Redesigning a minibinder against a Streptomyces PqqD family protein

The target is a PqqD family protein from Streptomyces.

Target sequence: MTEPRTVTLLTEDHGNVTIPEPSWCVGHADHRPDTYRVDLDHKGPEHRLTHDGDLLWTAFLGQAPHSTSPQARALGVFVEQGRYARTLNATELYDLAATFDAHADRLRELADQLAGLLEEEQR

Starting binder sequence: MSAEDARVIVEATDILLSAPDMGRAFAWHMIDRIVRETPGLSPYALETIRRMNAMSPEEKRKLRAEAQAIYERLSQ

The predicted pose of the binder on its target:
Amino acid sequence: MTEPRTVTLLTEDHGNVTIPEPSWCVGHADHRPDTYRVDLDHKGPEHRLTHDGDLLWTAFLGQAPHSTSPQARALGVFVEQGRYARTLNATELYDLAATFDAHADRLRELADQLAGLLEEEQR
Amino acid sequence: MSAEDARVIVEATDILLSAPDMGRAFAWHMIDRIVRETPGLSPYALETIRRMNAMSPEEKRKLRAEAQAIYERLSQ
Repeated sequence: MTEPRTVTLLTEDHGNVTIPEPSWCVGHADHRPDTYRVDLDHKGPEHRLTHDGDLLWTAFLGQAPHSTSPQARALGVFVEQGRYARTLNATELYDLAATFDAHADRLRELADQLAGLLEEEQR
Repeated sequence: MSAEDARVIVEATDILLSAPDMGRAFAWHMIDRIVRETPGLSPYALETIRRMNAMSPEEKRKLRAEAQAIYERLSQ
């Protein structure tokens, strides 16, 4: 990779703003022109923990380069926990355990990806 | 304003008031999912949610309190 990629996005308060487009970003097809510059962001693919149609957890690489939040300006993984409250039988509980095992593997892969990307930034 | 409208307004204001830790862009990710998952929100509710970026924290707290009161009244 030798060429920087950029994207230009219309904002409510700063007109067109050009920012780097990381290779992990899924793009900006749903971008709205009434977005403020501080809310411009890049998001990676969403990794979802789902059980029987309930969303229990999501995670994605994220960065909002102009955010007032130092955490959001830094490249990281945004994590959101969903609500879940059910009584499960034994078979359902074993199925849920397997779902958690698979999600743990996805989180480790995502952590490895983040660590690699952060190492690249230090160069 | 319906009870669903009021509930989503309360949730959206709570998310945005906690946004300093998560970043406002990611707070909107959460709010957009809630809106998408709540069909039938009125045009008034949708416009109110979109205007929240222009509101101060104090204005958001006032809106939250008003929406919470409406929700409690309508959820009897």

Nothing here is measured experimentally; all structures and effects on binding are computational predictions.

Round 1 makes three changes to the binder: D21N, F26L and M30R. D21, in a loop, only grazes target S69 and Q71. On helix 2, F26 lies against target D41, F60, G62, Q63, A72 and F78, and M30 against target F78 and E80. Predicted binding is much weaker, and no reliable binding pose emerges. Shrinking the well-surrounded F26 is a plausible cause, but the changes cannot be separated here.

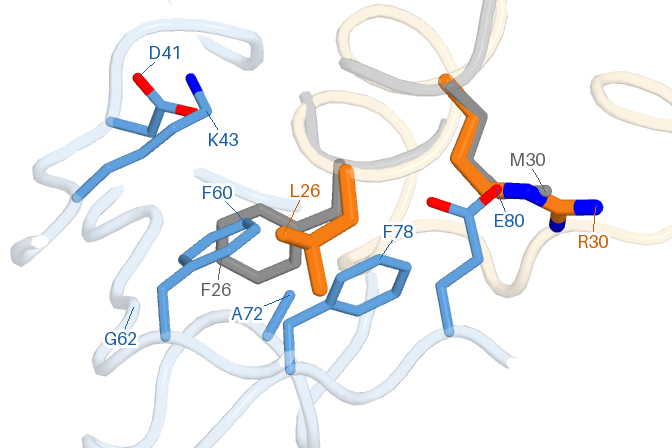
F26L and M30R overlaid on the parent pose near target F60, F78 and E80, with old side chains gray, new ones orange and target residues blue. Throughout, dashed lines are the polar contacts of just the one model drawn; the discussion ignores those that don't recur across predictions.

Round 2 returns to the starting sequence for R24Y and A25N on helix 2. R24 forms a salt bridge with target D39, and A25 sits against target D39 and D41. The pair is expected to reduce affinity greatly, and the binder cannot be placed with confidence. The lost charge pair, crowding at position 25, or both may be responsible.

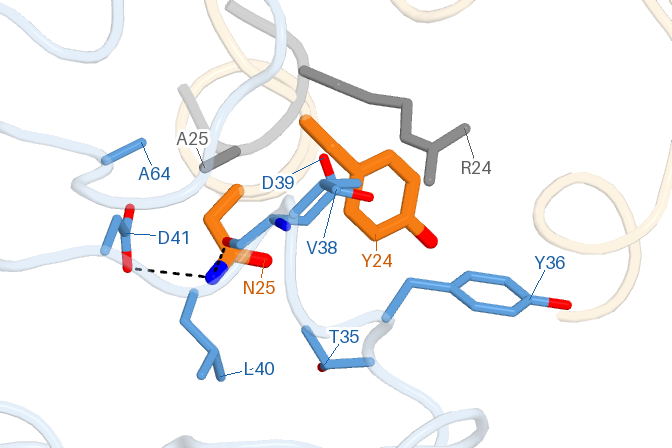
R24Y and A25N beside target Y36, D39 and D41.

Round 3 combines D21L, at the lightly touching loop position, with F26L, which removes the ring lying on target F60 and F78. Predicted binding is weaker than for the parent sequence, and the pose is uncertain. Leucine may cover this aromatic surface less well than phenylalanine, though D21L could also contribute.

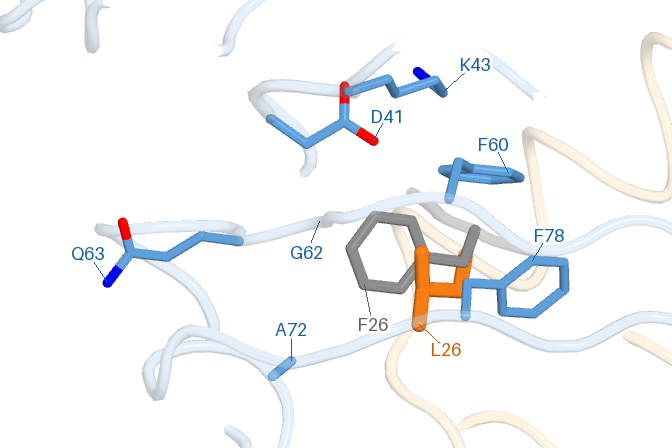
F26L among target F60, G62, A72 and F78.

Round 4 tries H29R on helix 2, where the histidine touches target K43 and F60 and hydrogen bonds to target E46. Predicted binding is about the same, so the parent sequence stays. R29 still touches K43 and F60 and forms a salt bridge with target D41, but the hydrogen bond goes, and binder R33 loses target E46 and L55. Gains and losses appear to cancel.

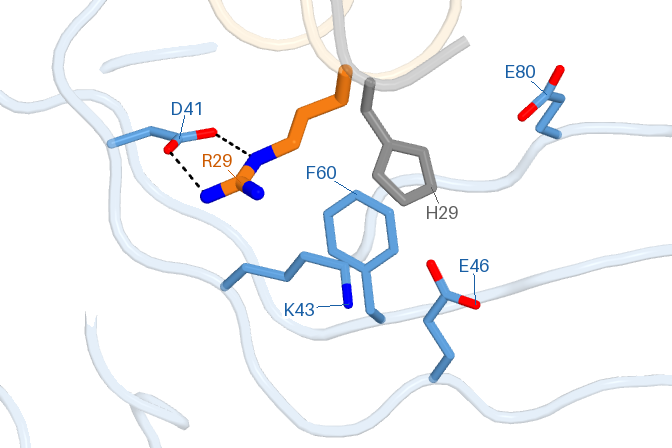
H29R with target D41, K43, E46 and F60.

Round 5 tries A25V, enlarging the alanine that rests on target D39 and D41. This is expected to reduce affinity. There is no dependable pose to inspect, but a branched side chain may not fit against these aspartates in the starting orientation.

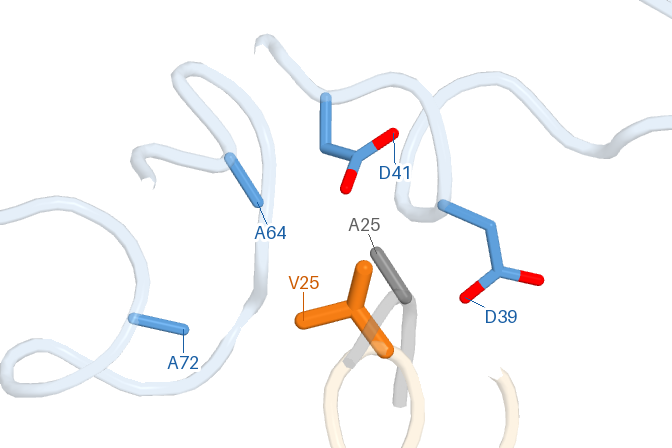
A25V near target D39, D41, A64 and A72.

Round 6 puts A25V and H29R together with A54R on helix 3. A25 meets target D39 and D41, H29 meets target K43, E46 and F60, and A54 just brushes target Y36. Predicted binding is stronger, and this becomes the parent sequence.

The binder shifts on the target. V25 now rests on target A64 and A72, a more suitable nonpolar setting, while R29 pairs with target D41 and lies along F60, G62 and F78. Binder D32 and R36 gain salt bridges to target K43 and E46, respectively. In exchange, binder M22 leaves target F78, and F26 leaves target F60 and G62. R54 only skims target E12, D34 and Y36. The new orientation may explain why two changes that do not help singly are accepted here, although a role for A54R cannot be excluded.

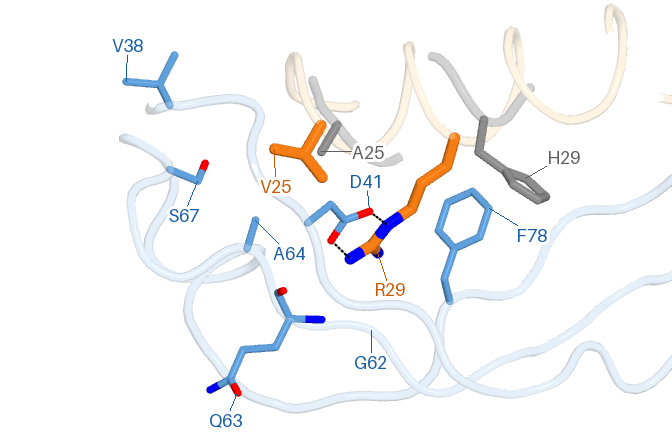
A25V and H29R with target D41, G62, A64 and F78.

Round 7 makes R50W on helix 3. The arginine touches target R32 and D34, placing its positive charge close to that of R32. The change is expected to enhance affinity and is carried forward. W50 lies against target R32, so the likely benefit is keeping contact while removing repulsion.

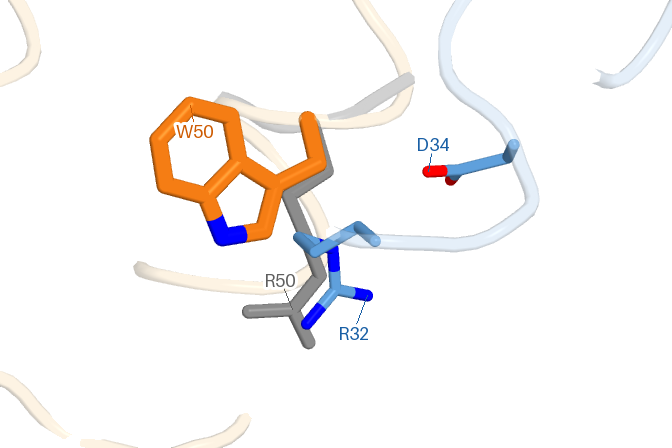
R50W beside target R32 and D34.

Round 8 brings M30H, D32S and N53G. M30 touches target E80, D32 on helix 2 pairs with target K43, and N53 on helix 3 touches target Y36 and hydrogen bonds to D39. Predicted binding is much weaker. H30 adds a hydrogen bond to E80 and binder W28 gains one to D39, but S32 and G53 hardly reach K43 and Y36. The lost salt bridge and a helix-loosening glycine are both possible causes.

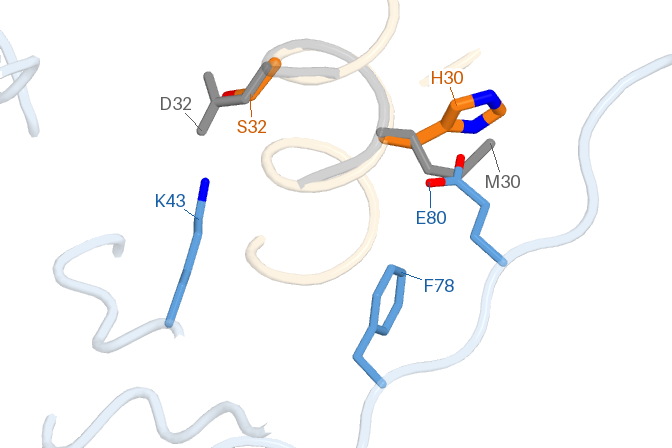
M30H and D32S near target K43, F78 and E80.

Round 9 restores the histidine with R29H, replacing the arginine that pairs with target D41 and covers F60, G62 and F78. A large reduction in affinity is expected. H29 keeps both aromatic contacts, but loses G62 and offers D41 only a hydrogen bond. Binder R54 also loses a salt bridge to target D34. Arginine's reach and charge seem to matter much more in the shifted pose than in round 4.

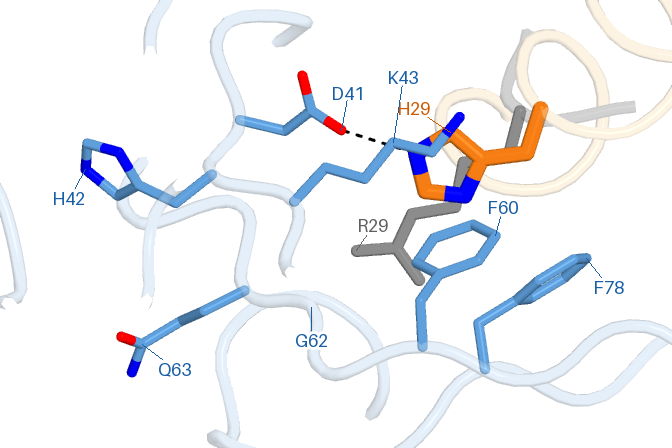
R29H among target D41, F60, G62 and F78.

Round 10 pairs R33K with N53A. R33, on helix 2, forms a salt bridge with target E80, and N53 contacts target Y36 and D39. The variant has weaker predicted binding than the parent sequence. K33 keeps the salt bridge and adds target T58, while A53 keeps Y36 but cannot hydrogen bond to D39. Binder V25 also slips off target A72. These losses may account for the result, but neither change is isolated.

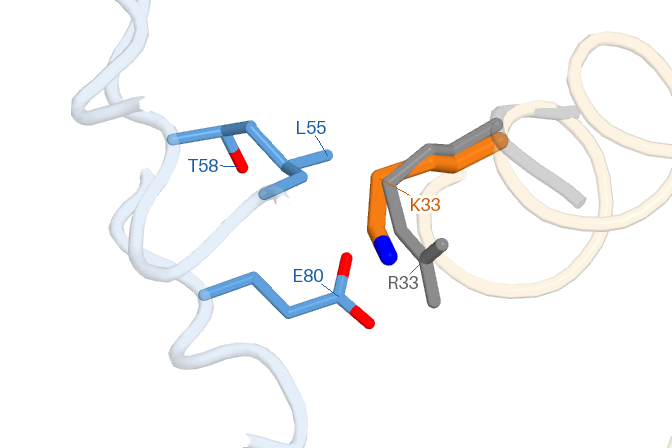
R33K with target L55, T58 and E80.

Round 11 makes R24Y and R29N, replacing the arginines paired with target D39 and D41, respectively. Predicted binding is far weaker, and no trustworthy pose remains. Leaving both aspartates without their positive partners is the likely problem.

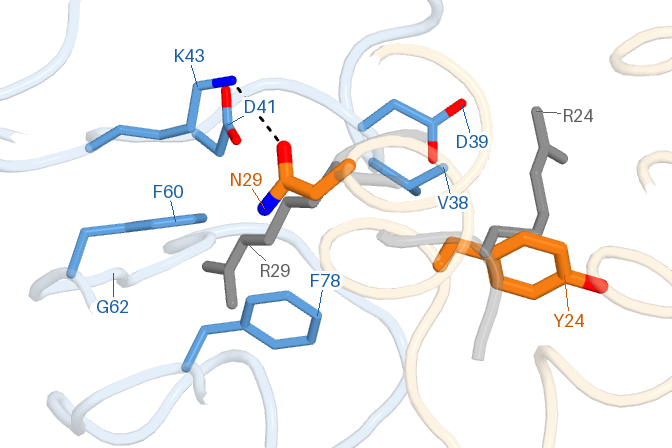
R24Y and R29N near target D39, D41 and F60.

Round 12 introduces M30R and E37D on helix 2. M30 rests against target E80, while E37 makes only glancing contact with target L55. Together they are expected to enhance affinity, and both enter the parent sequence. R30 lies on target F78 and forms a salt bridge with E80, and D37 pairs with target R48. Either new charge pair could supply the gain. M30R also appears in round 1, but with different companions and before the pose shift.

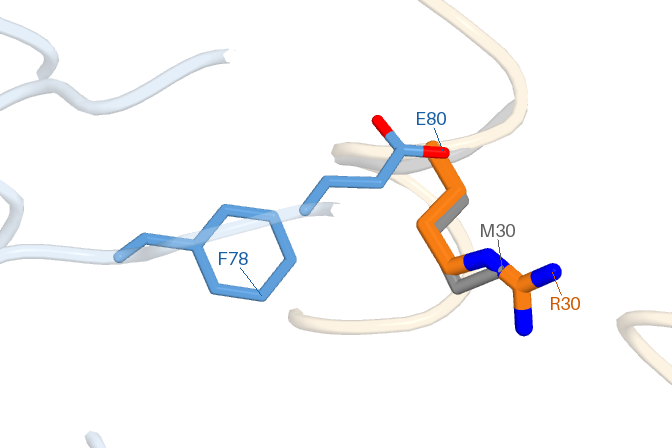
M30R beside target F78 and E80.

Round 13 tries R24S alone, at the arginine paired with target D39. Predicted binding is much weaker, with no well-defined pose. Serine has neither the length nor the charge to replace that salt bridge, which suggests R24 is an anchor and agrees with rounds 2 and 11.

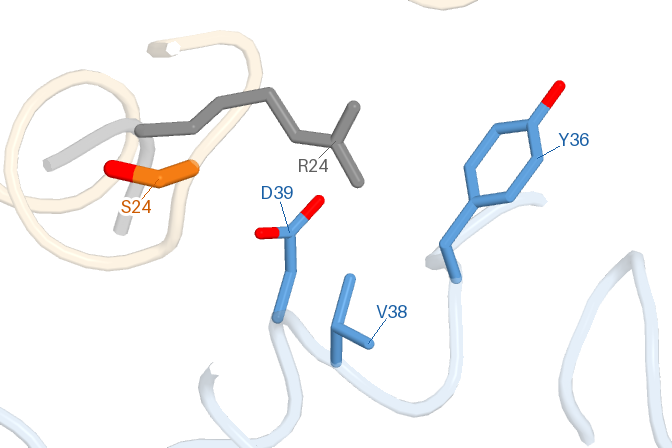
R24S overlaid on the parent pose near target Y36, V38 and D39.

Round 14 applies R29H to the current parent sequence, where R29 still engages target D41, F60, G62 and F78. It is expected to reduce affinity. H29 touches target K43, F60 and F78, but the D41 salt bridge again becomes a hydrogen bond, and binder R30 comes off F78. As in round 9, a shorter, mostly neutral side chain seems a poorer match.

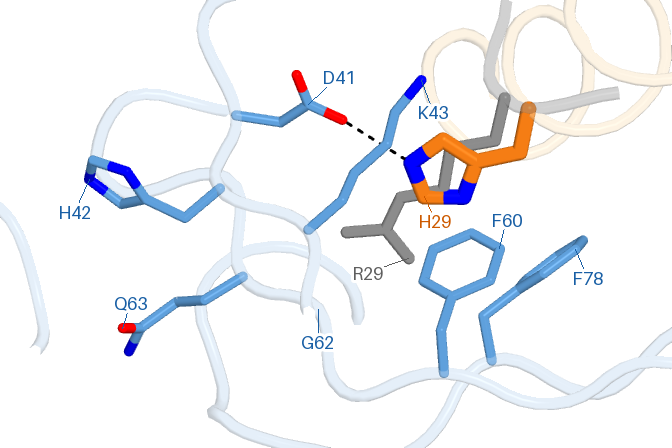
R29H with target D41, K43, F60 and F78.

Round 15 makes D37G, at the aspartate paired with target R48. Predicted binding is weaker. G37 has no stable contact with the target, and binder R30 loses target F78. The salt bridge probably contributes, though glycine may also destabilize the helix.

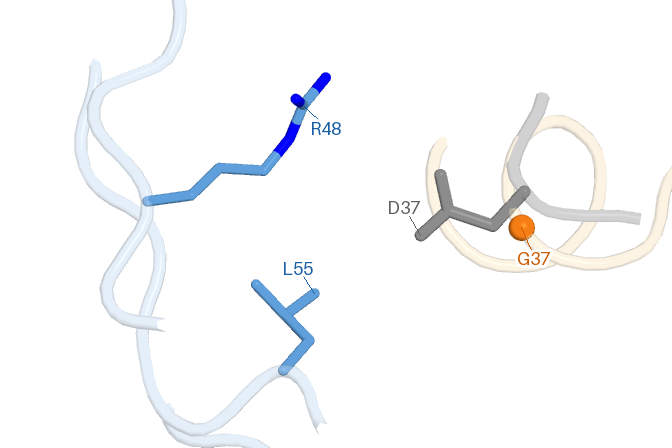
D37G near target R48 and L55.

Round 16 combines M22I, R29Q and R30F. M22, in the loop, lightly touches target T68, S69 and P70, while R29 and R30 pair with target D41 and E80 and both lie on F78. The combination is expected to reduce affinity sharply. I22 makes no lasting contact. Q29 stays on target F60 and F78, and F30 on F78 and E80, but their salt bridges are gone. Covering this surface without matching its charge appears to be insufficient.

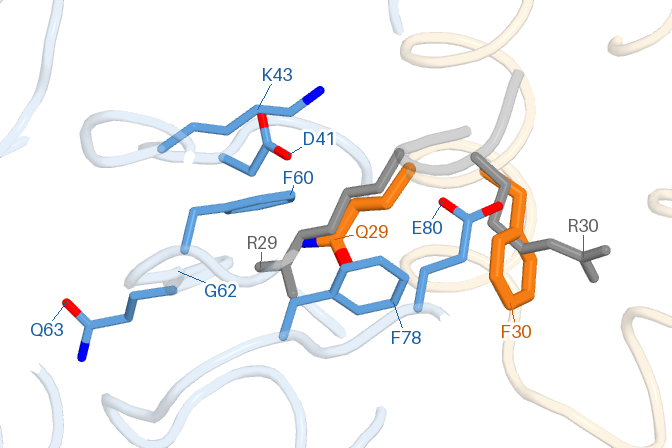
R29Q and R30F among target D41, F60, F78 and E80.

Round 17 makes F26D and R30S. F26 now sits against target Q71, A72 and F78, and R30 against target F78 and E80. Predicted binding is far weaker, and the binder's placement is unreliable. Aspartate puts a charge on a largely nonpolar patch, and serine gives up the E80 salt bridge; either could be costly.

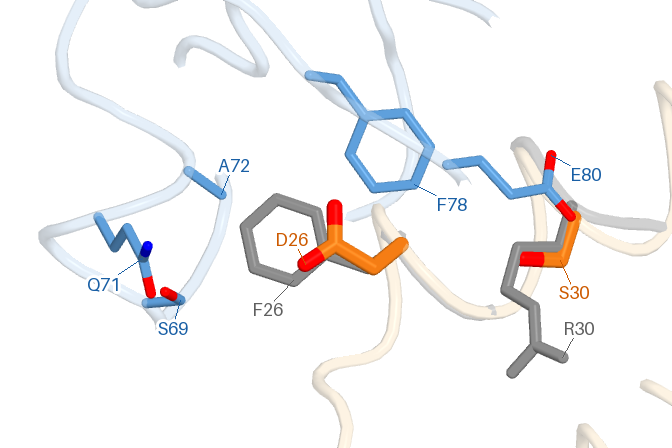
F26D and R30S overlaid on the parent pose near target Q71, A72, F78 and E80.

Round 18 tries W50E, replacing the ring that lies on target R32. Predicted binding is essentially unchanged, and the parent sequence keeps W50. E50 still touches R32 but sits near the like-charged target D34, while binder R54 gains a salt bridge to target E12. This suggests round 7 owes more to removing arginine than to adding an aromatic ring.

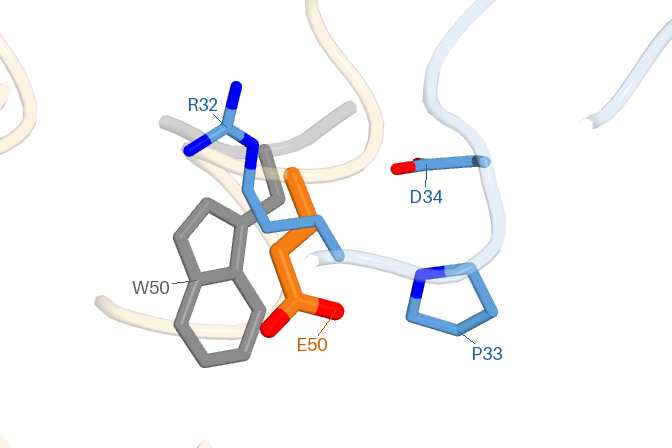
W50E beside target R32, P33 and D34.

Round 19 makes N53R. In this parent sequence, N53 touches target Y36 and hydrogen bonds to the backbone of target D34. Predicted binding is stronger, and the change is kept. R53 only grazes target Y36 and D39, so its own contacts do not explain the gain. The effect may be indirect: binder M22 settles on target P70, V25 moves from target D41 to A72, and W50 gains a hydrogen bond to target D34.

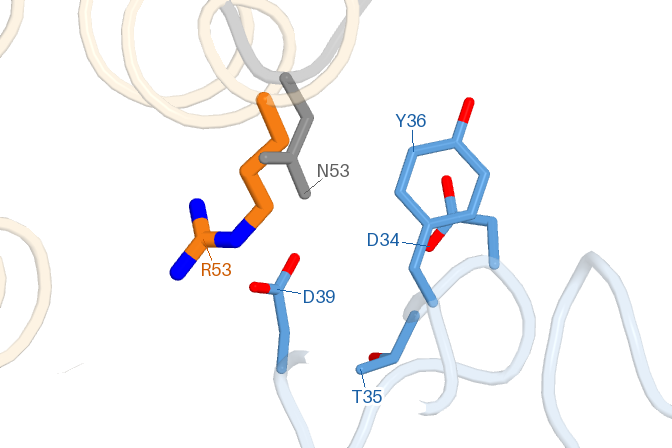
N53R near target D34, Y36 and D39.

The best design is the one from round 19, carrying A25V, H29R, M30R, E37D, R50W, N53R and A54R. Its predicted binding is much stronger than that of the starting binder, and its interface is modelled with confidence.

Final binder sequence: MSAEDARVIVEATDILLSAPDMGRVFAWRRIDRIVRDTPGLSPYALETIWRMRRMSPEEKRKLRAEAQAIYERLSQ

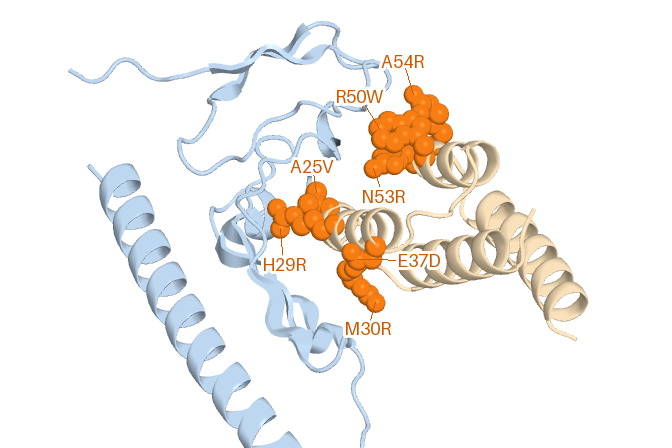
The final complex, with the target pale blue, the binder pale orange and side chains that differ from the start as orange spheres.

For this target, the predictions favor a helix 2 that matches charges while covering the aromatic surface around target F60 and F78. That means arginine at binder positions 24, 29 and 30, paired with target D39, D41 and E80, with the best support from single changes at 24 and 29. They also favor phenylalanine at 26 and, in the shifted pose, valine at 25 against target A64 and A72. Further along, binder D32 and D37 meet target K43 and R48, and binder R33 and R36 meet target E80 and E46.

On helix 3, the predictions favor a neutral or acidic side chain at 50 beside target R32, and arginine at 53 for less clear reasons. Binder R54 ends up paired with target E12 and D34. They argue against shortening or neutralizing the central arginines, removing the acids at 32 and 37, replacing F26 with something smaller or charged, putting glycine in the contacting helices, and placing a positive charge next to target R32.